# Reading an antibody interface on a TACK group endonuclease

A tyrosine on one strand of the target, an endonuclease from the TACK group of archaea, meets both chains of the starting antibody Fv. The site around it takes in neighbouring strands, loops and helices.

Target sequence: MHGDTDARRDGVRAHHRIAERYPTIRWAFKWRDFMISGVPDGITDNFVYEFKTTKNRFLLNYMKPVAFTQADLYAHFFRRPMKRVQIYLRETGEILTWMEYADEENARSTLEKFREHKYIK

Starting design: VH: EVQLLESGGGLVQPGGSLRLSCAASGFIINDEHMSWVRQAPGKGLEWVSTIQRYKGRTYDAESVKGRFTISRDNSKNTLYLQMNSLRAEDTAVYYCAKNSFVESGGTLQMLFDPWGQGTLVTVSS VL: QSALTQPRSVSGSPGQSVTISCTGTRSDVGLLAGVSWYQQHPGKAPKVIIYDVSKRPSGVPDRFSGSKSGNTASLTISGLQAEDEADYYCSASERLRGLFGGGTKVTVL

The two are predicted to dock like this:
């Protein structure tokens, strides 16, 4: 818990200091037999915004697909054509930014894997 | 350092098949959009196919749709182009390239950077 | 899909300026919003020299400049040098579908 607690605190402070500010909303969506809710870090007319932090470039390799998938899910449910993803590298202070078309197929397949895992267990 | 190296080109008869490979180093291929672009001798660049990062949705030029299949093997960090029903007009140098998007005027445009050095495919009797 | 039209060739003497046009159809005007330009020397792979209409990657000399007006994008090479002799391609895209112009050969006289 000690190391995880410190990283979580560092991430919250970076979010407050560095993240771009956009309006956002909590919303619940019905998907098949589930209720799915969330609060994206931001929403505009054209994109959803997701801000993440990680320690260094090695951990970036694992964080990037997670951040992109979370943004794709928000874009799917909030019906936005694009996603803006930023990842802050705490070790160097770098801010990596992507502006992408939302990947509807990634969102759909991620939801299907979640459903299959539930039924297969 | 990001590098792309194509291989698998050669001489093939019309109607034959060939699979091109593009070995990537310096980045994880599943994390990026990737394309094949070809250039017939003495001619211009022609976009062939793109595979989207992660989920791997594919986009093909009409001239190759149904005949060529872009794919990748993430465990080998390698992009492929399976070419079937080859024709003389498929004779070209084939490049792989990494794609990114740049923001412009409220829309996104696809950039090709970097490129490999290419592999020659010759379709001849 | 619409074609991007470039002149087949342009030429200039050392020190002069040359301009290469890239014209889309009326349906392509939005596609040219983010046009990029690629340089290719004989026997070599292309490399990007202009992106987002007018931006240069690191290491590209400032004598290369880009602009757009209406459905036409332009690449200008000022202070023409011998090493600028190459083929030049404009490029645009619709989502993940790429498009290249026919290419323009620049000759340095």
């Amino acid at each position: 818990m000690h190391g995880d607690t410190d990283a979580r605190r560092d991430g919250v402070r970076a979010h407050h200091r560095i993240a771009e500010r956009y309006p956002t909303i909590r919303w619940a969506f019905k998907w098949r037999d589930f209720m799915i809710s969330g609060v994206p870090d931001g929403i505009t007319d054209n994109f959803v915004y997701e801000f993440k932090t990680t320690k260094n470039r090695f951990l970036l390799n694992y964080m990037k697909p997670v951040a992109f998938t979370q943004a794709d899910l928000y874009a799917h449910f909030f019906r936005r054509p694009m996603k803006r993803v930023q990842i802050y590298l705490r070790e160097t202070g770098e801010i990596l930014t992507w502006m992408e078309y939302a990947d509807e197929e990634n969102a759909r397949s991620t939801l299907e894997k979640f459903r299959e895992h539930k039924y297969i267990k | 350092e990001v590098q792309l190296l194509e291989s698998g080109g050669g001489l093939v008869q019309p109607g034959g098949s060939l699979r091109l490979s593009c070995a990537a180093s310096g980045f994880i291929i599943n994390d990026e959009h990737m394309s094949w672009v070809r250039q017939a001798p003495g001619k211009g660049l022609e976009w062939v196919s793109t595979i989207q990062r992660y989920k791997g949705r594919t986009y093909d030029a009409e001239s190759v749709k149904g005949r060529f299949t872009i794919s990748r093997d993430n465990s080998k960090n390698t992009l492929y182009l399976q070419m079937n029903s080859l024709r003389a007009e498929d004779t070209a140098v084939y490049y792989c390239a990494k794609n990114s998007f740049v923001e412009s005027g409220g829309t996104l445009q696809m950039l090709f950077d970097p490129w490999g050095q290419g592999t020659l495919v010759t379709v001849s009797s | 899909q619409s074609a991007l039209t470039q002149p087949r060739s342009v030429s200039g003497s050392p020190g002069q300026s040359v301009t290469i046009s890239c014209t889309g159809t009326r349906s392509d005007v939005g596609l040219l919003a983010g046009v990029s330009w690629y340089q290719q020397h004989p026997g070599k792979a292309p490399k990007v020299i202009i992106y987002d209409v007018s931006k240069r990657p690191s290491g590209v000399p400032d004598r290369f400049s880009g602009s757009k007006s209406g459905n036409t994008a332009s690449l200008t090479i000022s202070g023409l040098q011998a090493e600028d002799e190459a083929d030049y391609y404009c490029s645009a895209s619709e989502r993940l579908r790429g498009l290249f112009g026919g290419g323009t050969k620049v000759t340095v006289l």

Every structure and outcome here is a model's prediction, plausible but untested by experiment. HC and LC mark the binder's heavy and light chains, each numbered sequentially rather than by an antibody numbering scheme. Each round makes one or more swaps in the incumbent, the best design so far, and is judged against it.

## Round 1: HC G106F + LC R95N

Is HC G106F + LC R95N expected to increase affinity for the target? No, a large decrease is expected, and the starting design remains the incumbent.

HC G106, in CDR-H3, only grazes target M82, while LC R95, in CDR-L3, rests against target Y101. The variant cannot be placed reliably on the target. A phenyl ring may not fit where glycine sits, or the shorter asparagine may lose touch with the tyrosine, but the effects of the swaps cannot be separated.

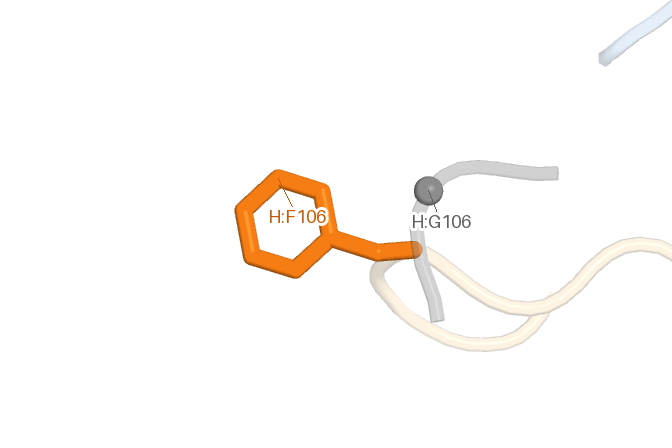
HC G106F is laid onto the earlier pose, with the old residue gray and the new one orange, and no target residue (blue in the close-ups) is near enough to draw. The close-ups each come from a single predicted structure, whose polar contacts are dashed; only those that persist from model to model count as bonds in the text.

## Round 2: HC E32W

Would dropping HC E32W from the panel mean missing a better binder? No, predicted binding falls steeply, and the swap is discarded.

HC E32, in CDR-H1, forms a salt bridge with K64 on a target helix. With tryptophan there, no dependable binding pose emerges. The swap removes a negative charge and adds a bulky ring beside the lysine, and either could account for the loss.

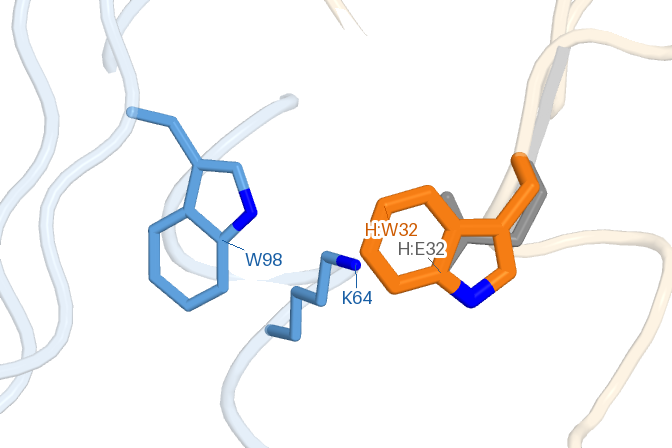
HC E32W is laid onto the earlier pose beside target K64 and W98.

## Round 3: HC Y54L

How does the HC Y54L variant stack up against the incumbent? It is far behind in predicted binding, so the tyrosine stays.

HC Y54, in CDR-H2, lies against target P65 and F68, and the leucine variant has no clear placement. Aromatic rings pair well with both proline and phenylalanine. Leucine is hydrophobic, but probably lacks the reach and flat face that this helical patch favors.

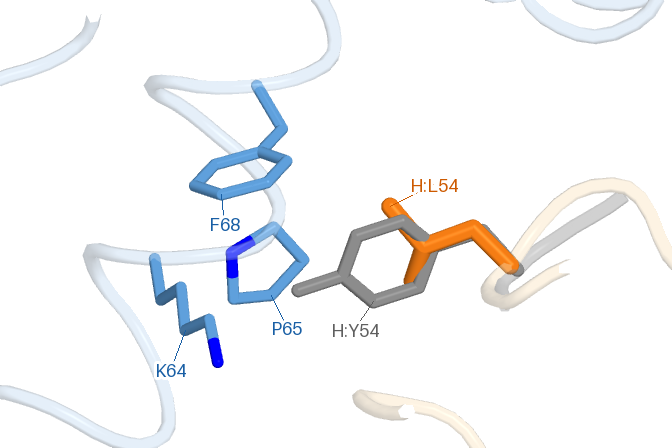
HC Y54L is overlaid on the earlier pose with target K64, P65 and F68.

## Round 4: HC D31E

Which direction does modelled binding move with HC D31E? It moves sharply downward, and the incumbent stands.

HC D31, in CDR-H1, only brushes target N61 and K64. Glutamate keeps the charge and adds just a methylene group, yet the model can no longer settle on a pose. Such faint contacts do not explain so large a loss.

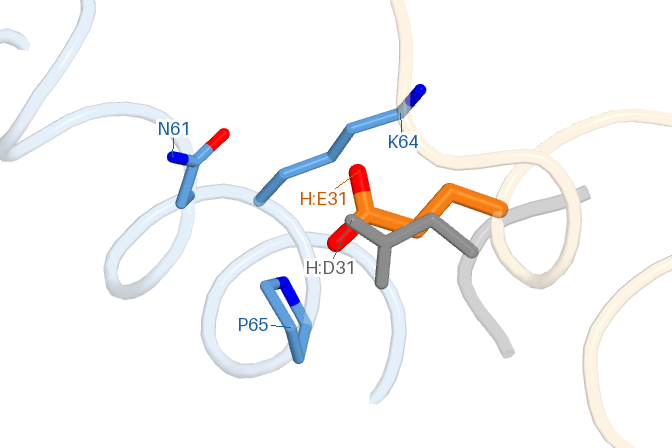
HC D31E is shown with target N61, K64 and P65.

## Round 5: HC F101M + HC E103Q

Is the HC F101M + HC E103Q variant predicted to bind more strongly? No, it is predicted to bind far more weakly, and neither swap is kept.

Both positions lie in CDR-H3. HC F101 leans on target Y101, while HC E103 forms a salt bridge with target R84 and touches target M99. The variant, whose placement is uncertain, gives up an aromatic ring and a charge together, so either change or both may be responsible.

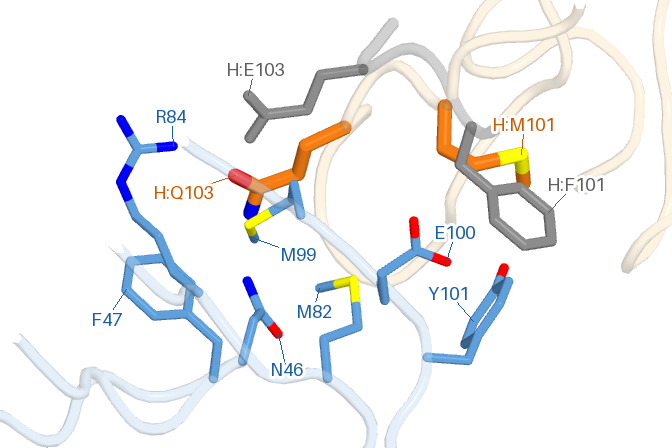
HC F101M + HC E103Q is shown among target residues including R84, M99 and Y101.

## Round 6: HC L108N

Is HC L108N likely to make the binder stickier? No, it is predicted to be much less sticky, so leucine is retained.

HC L108, in CDR-H3, nestles among target M82, M99, E100 and Y101, and makes a backbone hydrogen bond to that tyrosine. No trustworthy pose is found with asparagine. The side chains are similar in size, which suggests that the trouble is a polar amide in a place suited to a hydrocarbon.

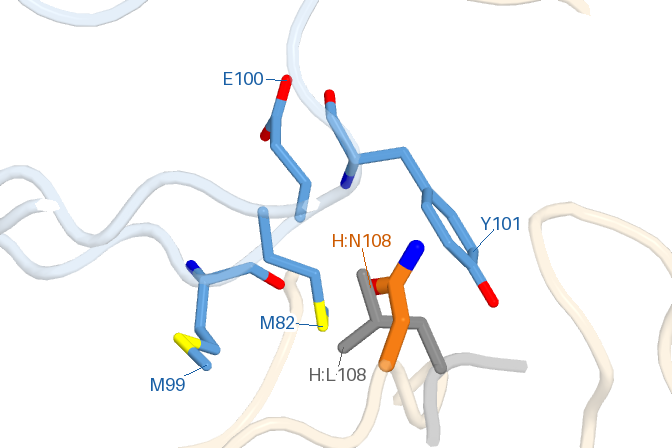
HC L108N is shown with target M82, M99, E100 and Y101.

## Round 7: HC Y54M

Is HC Y54M expected to raise affinity? No, a decrease is expected, and the starting design carries on.

Where the CDR-H2 tyrosine covers target P65 and F68, methionine makes no lasting contact. Adjustments elsewhere, including a salt bridge from HC D31 to target K64, do not make up the difference. Together with the leucine result, this suggests that the position needs a ring as well as hydrophobicity.

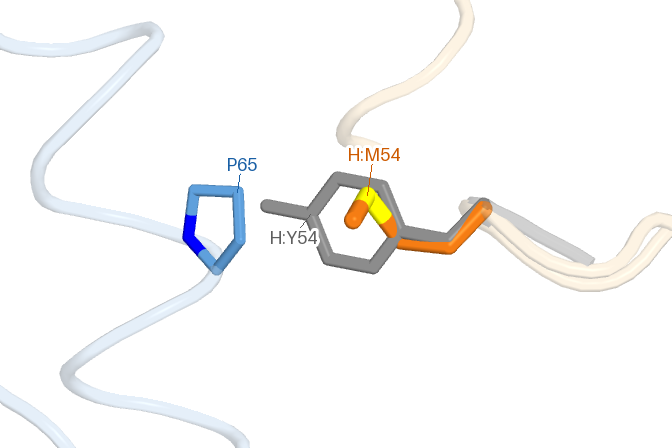
HC Y54M is shown near target P65, with the old binder laid onto the new pose.

## Round 8: HC R53F + HC T107N

Would leaving out HC R53F + HC T107N mean missing a better binder? No, computed binding declines greatly, and both swaps are set aside.

HC R53, in CDR-H2, forms a salt bridge with target E100 and lies against target F68, though close to the like charge of target K64. Phenylalanine contacts target K64, F68 and W98 but cannot bond to the glutamate. In CDR-H3, the asparagine replacing HC T107 turns a glancing contact with target Y101 into a hydrogen bond.

The pose also shifts: HC D31 gains salt bridges to target R57 and K64, while HC F101 leaves target Y101. Losing the bond to target E100 is a plausible cost, although neither swap is tested alone.

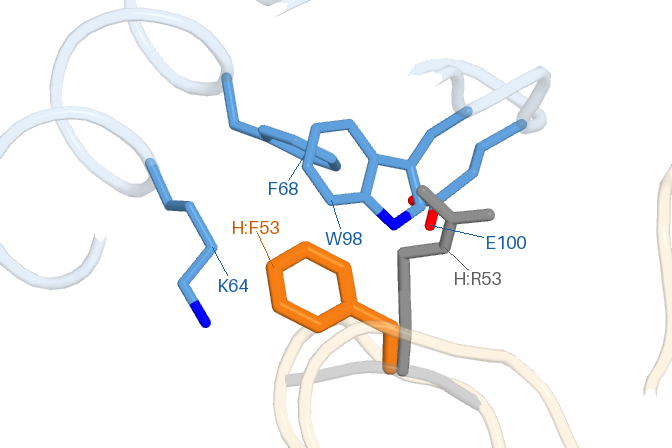
HC R53F is shown with target K64, F68, W98 and E100, with the old binder laid onto the new pose.

## Round 9: HC E103Y

How does the HC E103Y variant compare with the incumbent? It comes out ahead in predicted binding and becomes the new incumbent.

This CDR-H3 position gives up its salt bridge to target R84 but stays against target M99. The tyrosine also reaches target F47 and M82 and hydrogen-bonds to target N46, while HC Y54 picks up contact with target K64. Covering a patch of phenylalanine and methionines is probably worth more than the lost charge pair.

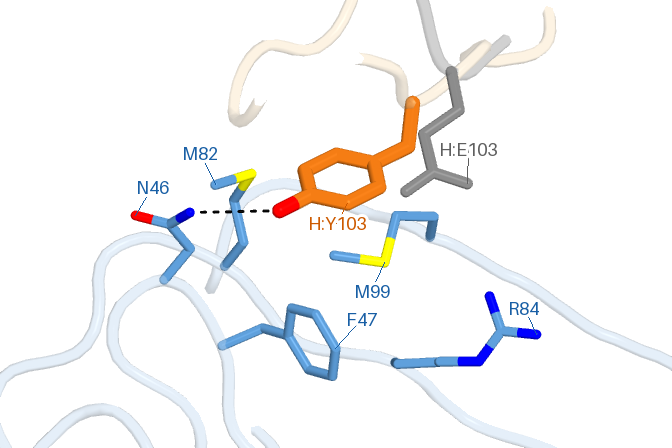
HC E103Y is shown with target N46, F47, M82, R84 and M99.

## Round 10: HC R53G

Which way does predicted binding move with HC R53G? It drops a long way, so the arginine remains.

Glycine has no side chain to pair with target E100 or cover target F68, and the variant finds no convincing pose. It may also loosen CDR-H2. Any relief from taking a positive charge away from target K64 appears to be outweighed.

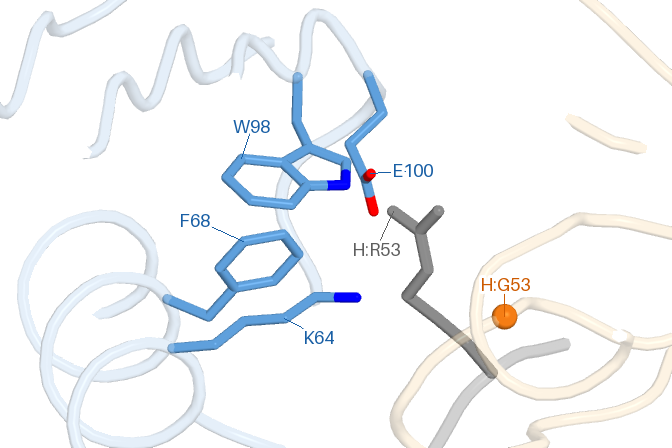
HC R53G is shown with target K64, F68, W98 and E100.

## Round 11: HC D31Y

Is the HC D31Y variant predicted to bind more strongly? No, the prediction is for weaker binding, and the swap is not kept.

In place of aspartate's light touch, tyrosine presses against target N61, hydrogen-bonds to its backbone, and makes a backbone hydrogen bond to target K64. These added contacts do not explain the decline. A large ring may carry some cost in this part of CDR-H1.

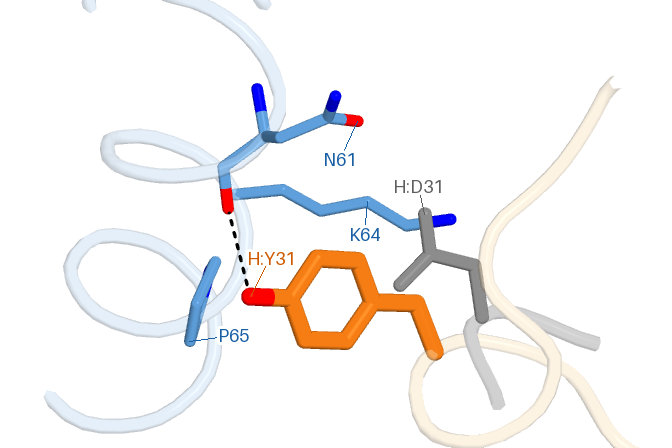
HC D31Y is shown beside target N61, K64 and P65.

## Round 12: HC R53W

Is HC R53W likely to make the binder stickier? No, predicted binding is about the same, and the incumbent keeps its arginine.

Tryptophan lies against target K64, F68 and W98 and replaces the salt bridge to target E100 with a hydrogen bond. Elsewhere, HC R57 gains a salt bridge to target D103 and HC T107 bonds to target Y101, while HC Y54 loses target K64. Unlike glycine and phenylalanine, both arginine and tryptophan have side chains that can donate a hydrogen bond to the glutamate, which may be why they fare alike.

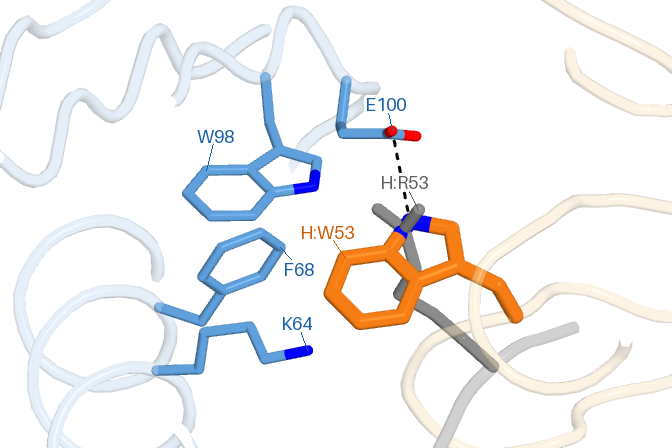
HC R53W is shown with target K64, F68, W98 and E100.

## Round 13: HC G106N + LC L96Y

Is HC G106N + LC L96Y expected to increase affinity? Yes, an increase is expected, and both swaps join HC E103Y in the incumbent.

HC G106 only skims target N46 and M82, whereas asparagine sits against target N46 and hydrogen-bonds to it, as HC Y103 loses its own bond there. In CDR-L3, LC L96 has no consistent contact, but tyrosine reaches target Y101. The salt bridge between HC E32 and target K64 also reappears. Each swap plausibly helps, one pairing amides and the other aromatic rings, but neither can be credited alone.

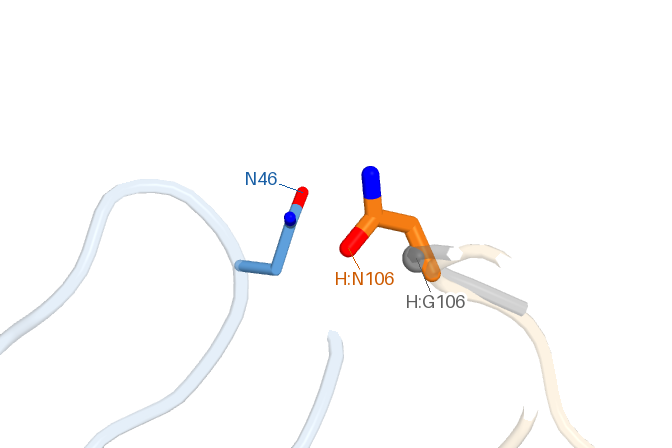
HC G106N is shown next to target N46.

## Round 14: HC D31N

Would dropping HC D31N mean missing a better binder? Yes, it is predicted to bind better, and it is carried into the incumbent.

By now HC D31 makes a backbone hydrogen bond to target K64. Asparagine keeps it, settles against that lysine and adds a hydrogen bond to the backbone of target N61. Tyrosine makes similar bonds yet loses ground, and the longer glutamate loses too, both in earlier incumbents. A short, neutral, polar side chain therefore seems the best fit.

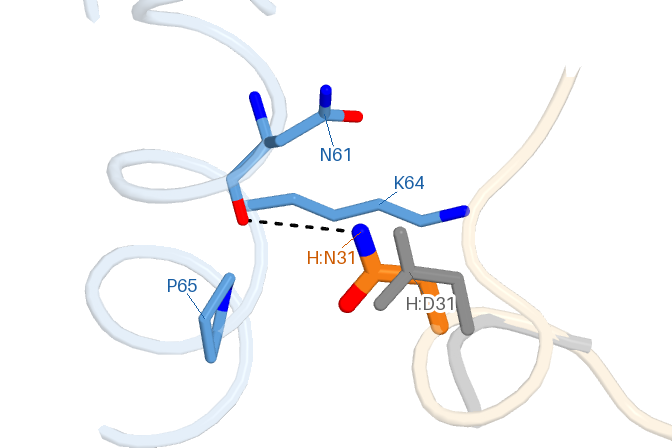
HC D31N is shown with target N61, K64 and P65.

## Round 15: HC K55T

How does the HC K55T variant stack up against the incumbent? It is roughly level in predicted binding, so the incumbent is unchanged.

HC K55, in CDR-H2, lies along target E105 and N106 and hydrogen-bonds to target S109, but sits near the like charge of target K113. Threonine keeps the packing and sheds both the bond and the charge. HC Q52 also gains a hydrogen bond to target D103, while HC Y103 slips off target F47. The gains and losses may simply cancel.

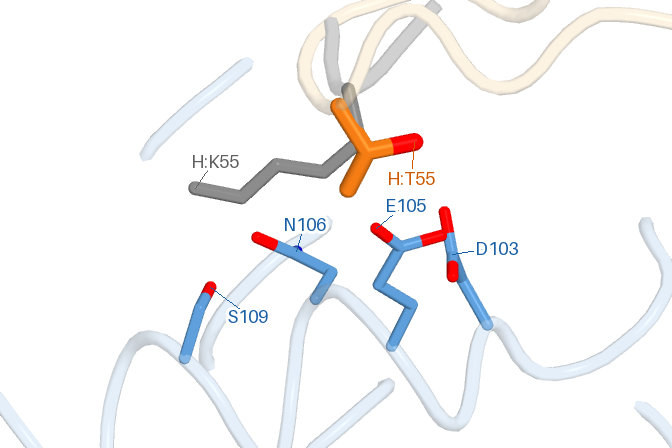
HC K55T is shown with target D103, E105, N106 and S109.

## The resulting design

The best design overall carries HC D31N + HC E103Y + HC G106N + LC L96Y. It is predicted to bind far better than the starting design, and its interface is modelled with confidence.

Its sequence: VH: EVQLLESGGGLVQPGGSLRLSCAASGFIINNEHMSWVRQAPGKGLEWVSTIQRYKGRTYDAESVKGRFTISRDNSKNTLYLQMNSLRAEDTAVYYCAKNSFVYSGNTLQMLFDPWGQGTLVTVSS VL: QSALTQPRSVSGSPGQSVTISCTGTRSDVGLLAGVSWYQQHPGKAPKVIIYDVSKRPSGVPDRFSGSKSGNTASLTISGLQAEDEADYYCSASERYRGLFGGGTKVTVL

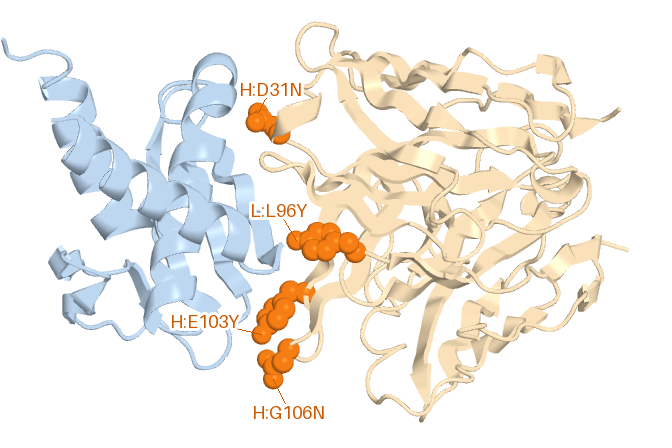
The whole complex is shown with the target pale blue, the binder pale orange and the side chains that differ from the start as orange spheres.

## What this target wants from a binder

On the target's strands, the predictions favor hydrophobic and aromatic cover: leucine at HC 108 among target M82, M99, E100 and Y101, and tyrosine at HC 103 over target F47 and the methionines. HC F101, LC R95 and LC Y96 gather around target Y101, and HC N106 bonds to target N46, although these positions are tested only in paired swaps.

On the helical side, they favor a small neutral amide at HC 31, an acid at HC 32 facing target K64, and an aromatic ring at HC 54 against target P65 and F68. HC 53 appears to need a large side chain that can donate a hydrogen bond to target E100, while HC 55 accepts lysine or threonine.

The predictions argue against a polar amide at HC 108, glycine at HC 53, leucine or methionine at HC 54, and larger side chains at HC 31 or HC 32. They also caution against trusting new contacts alone, since a variant can gain them and still be expected to bind more weakly.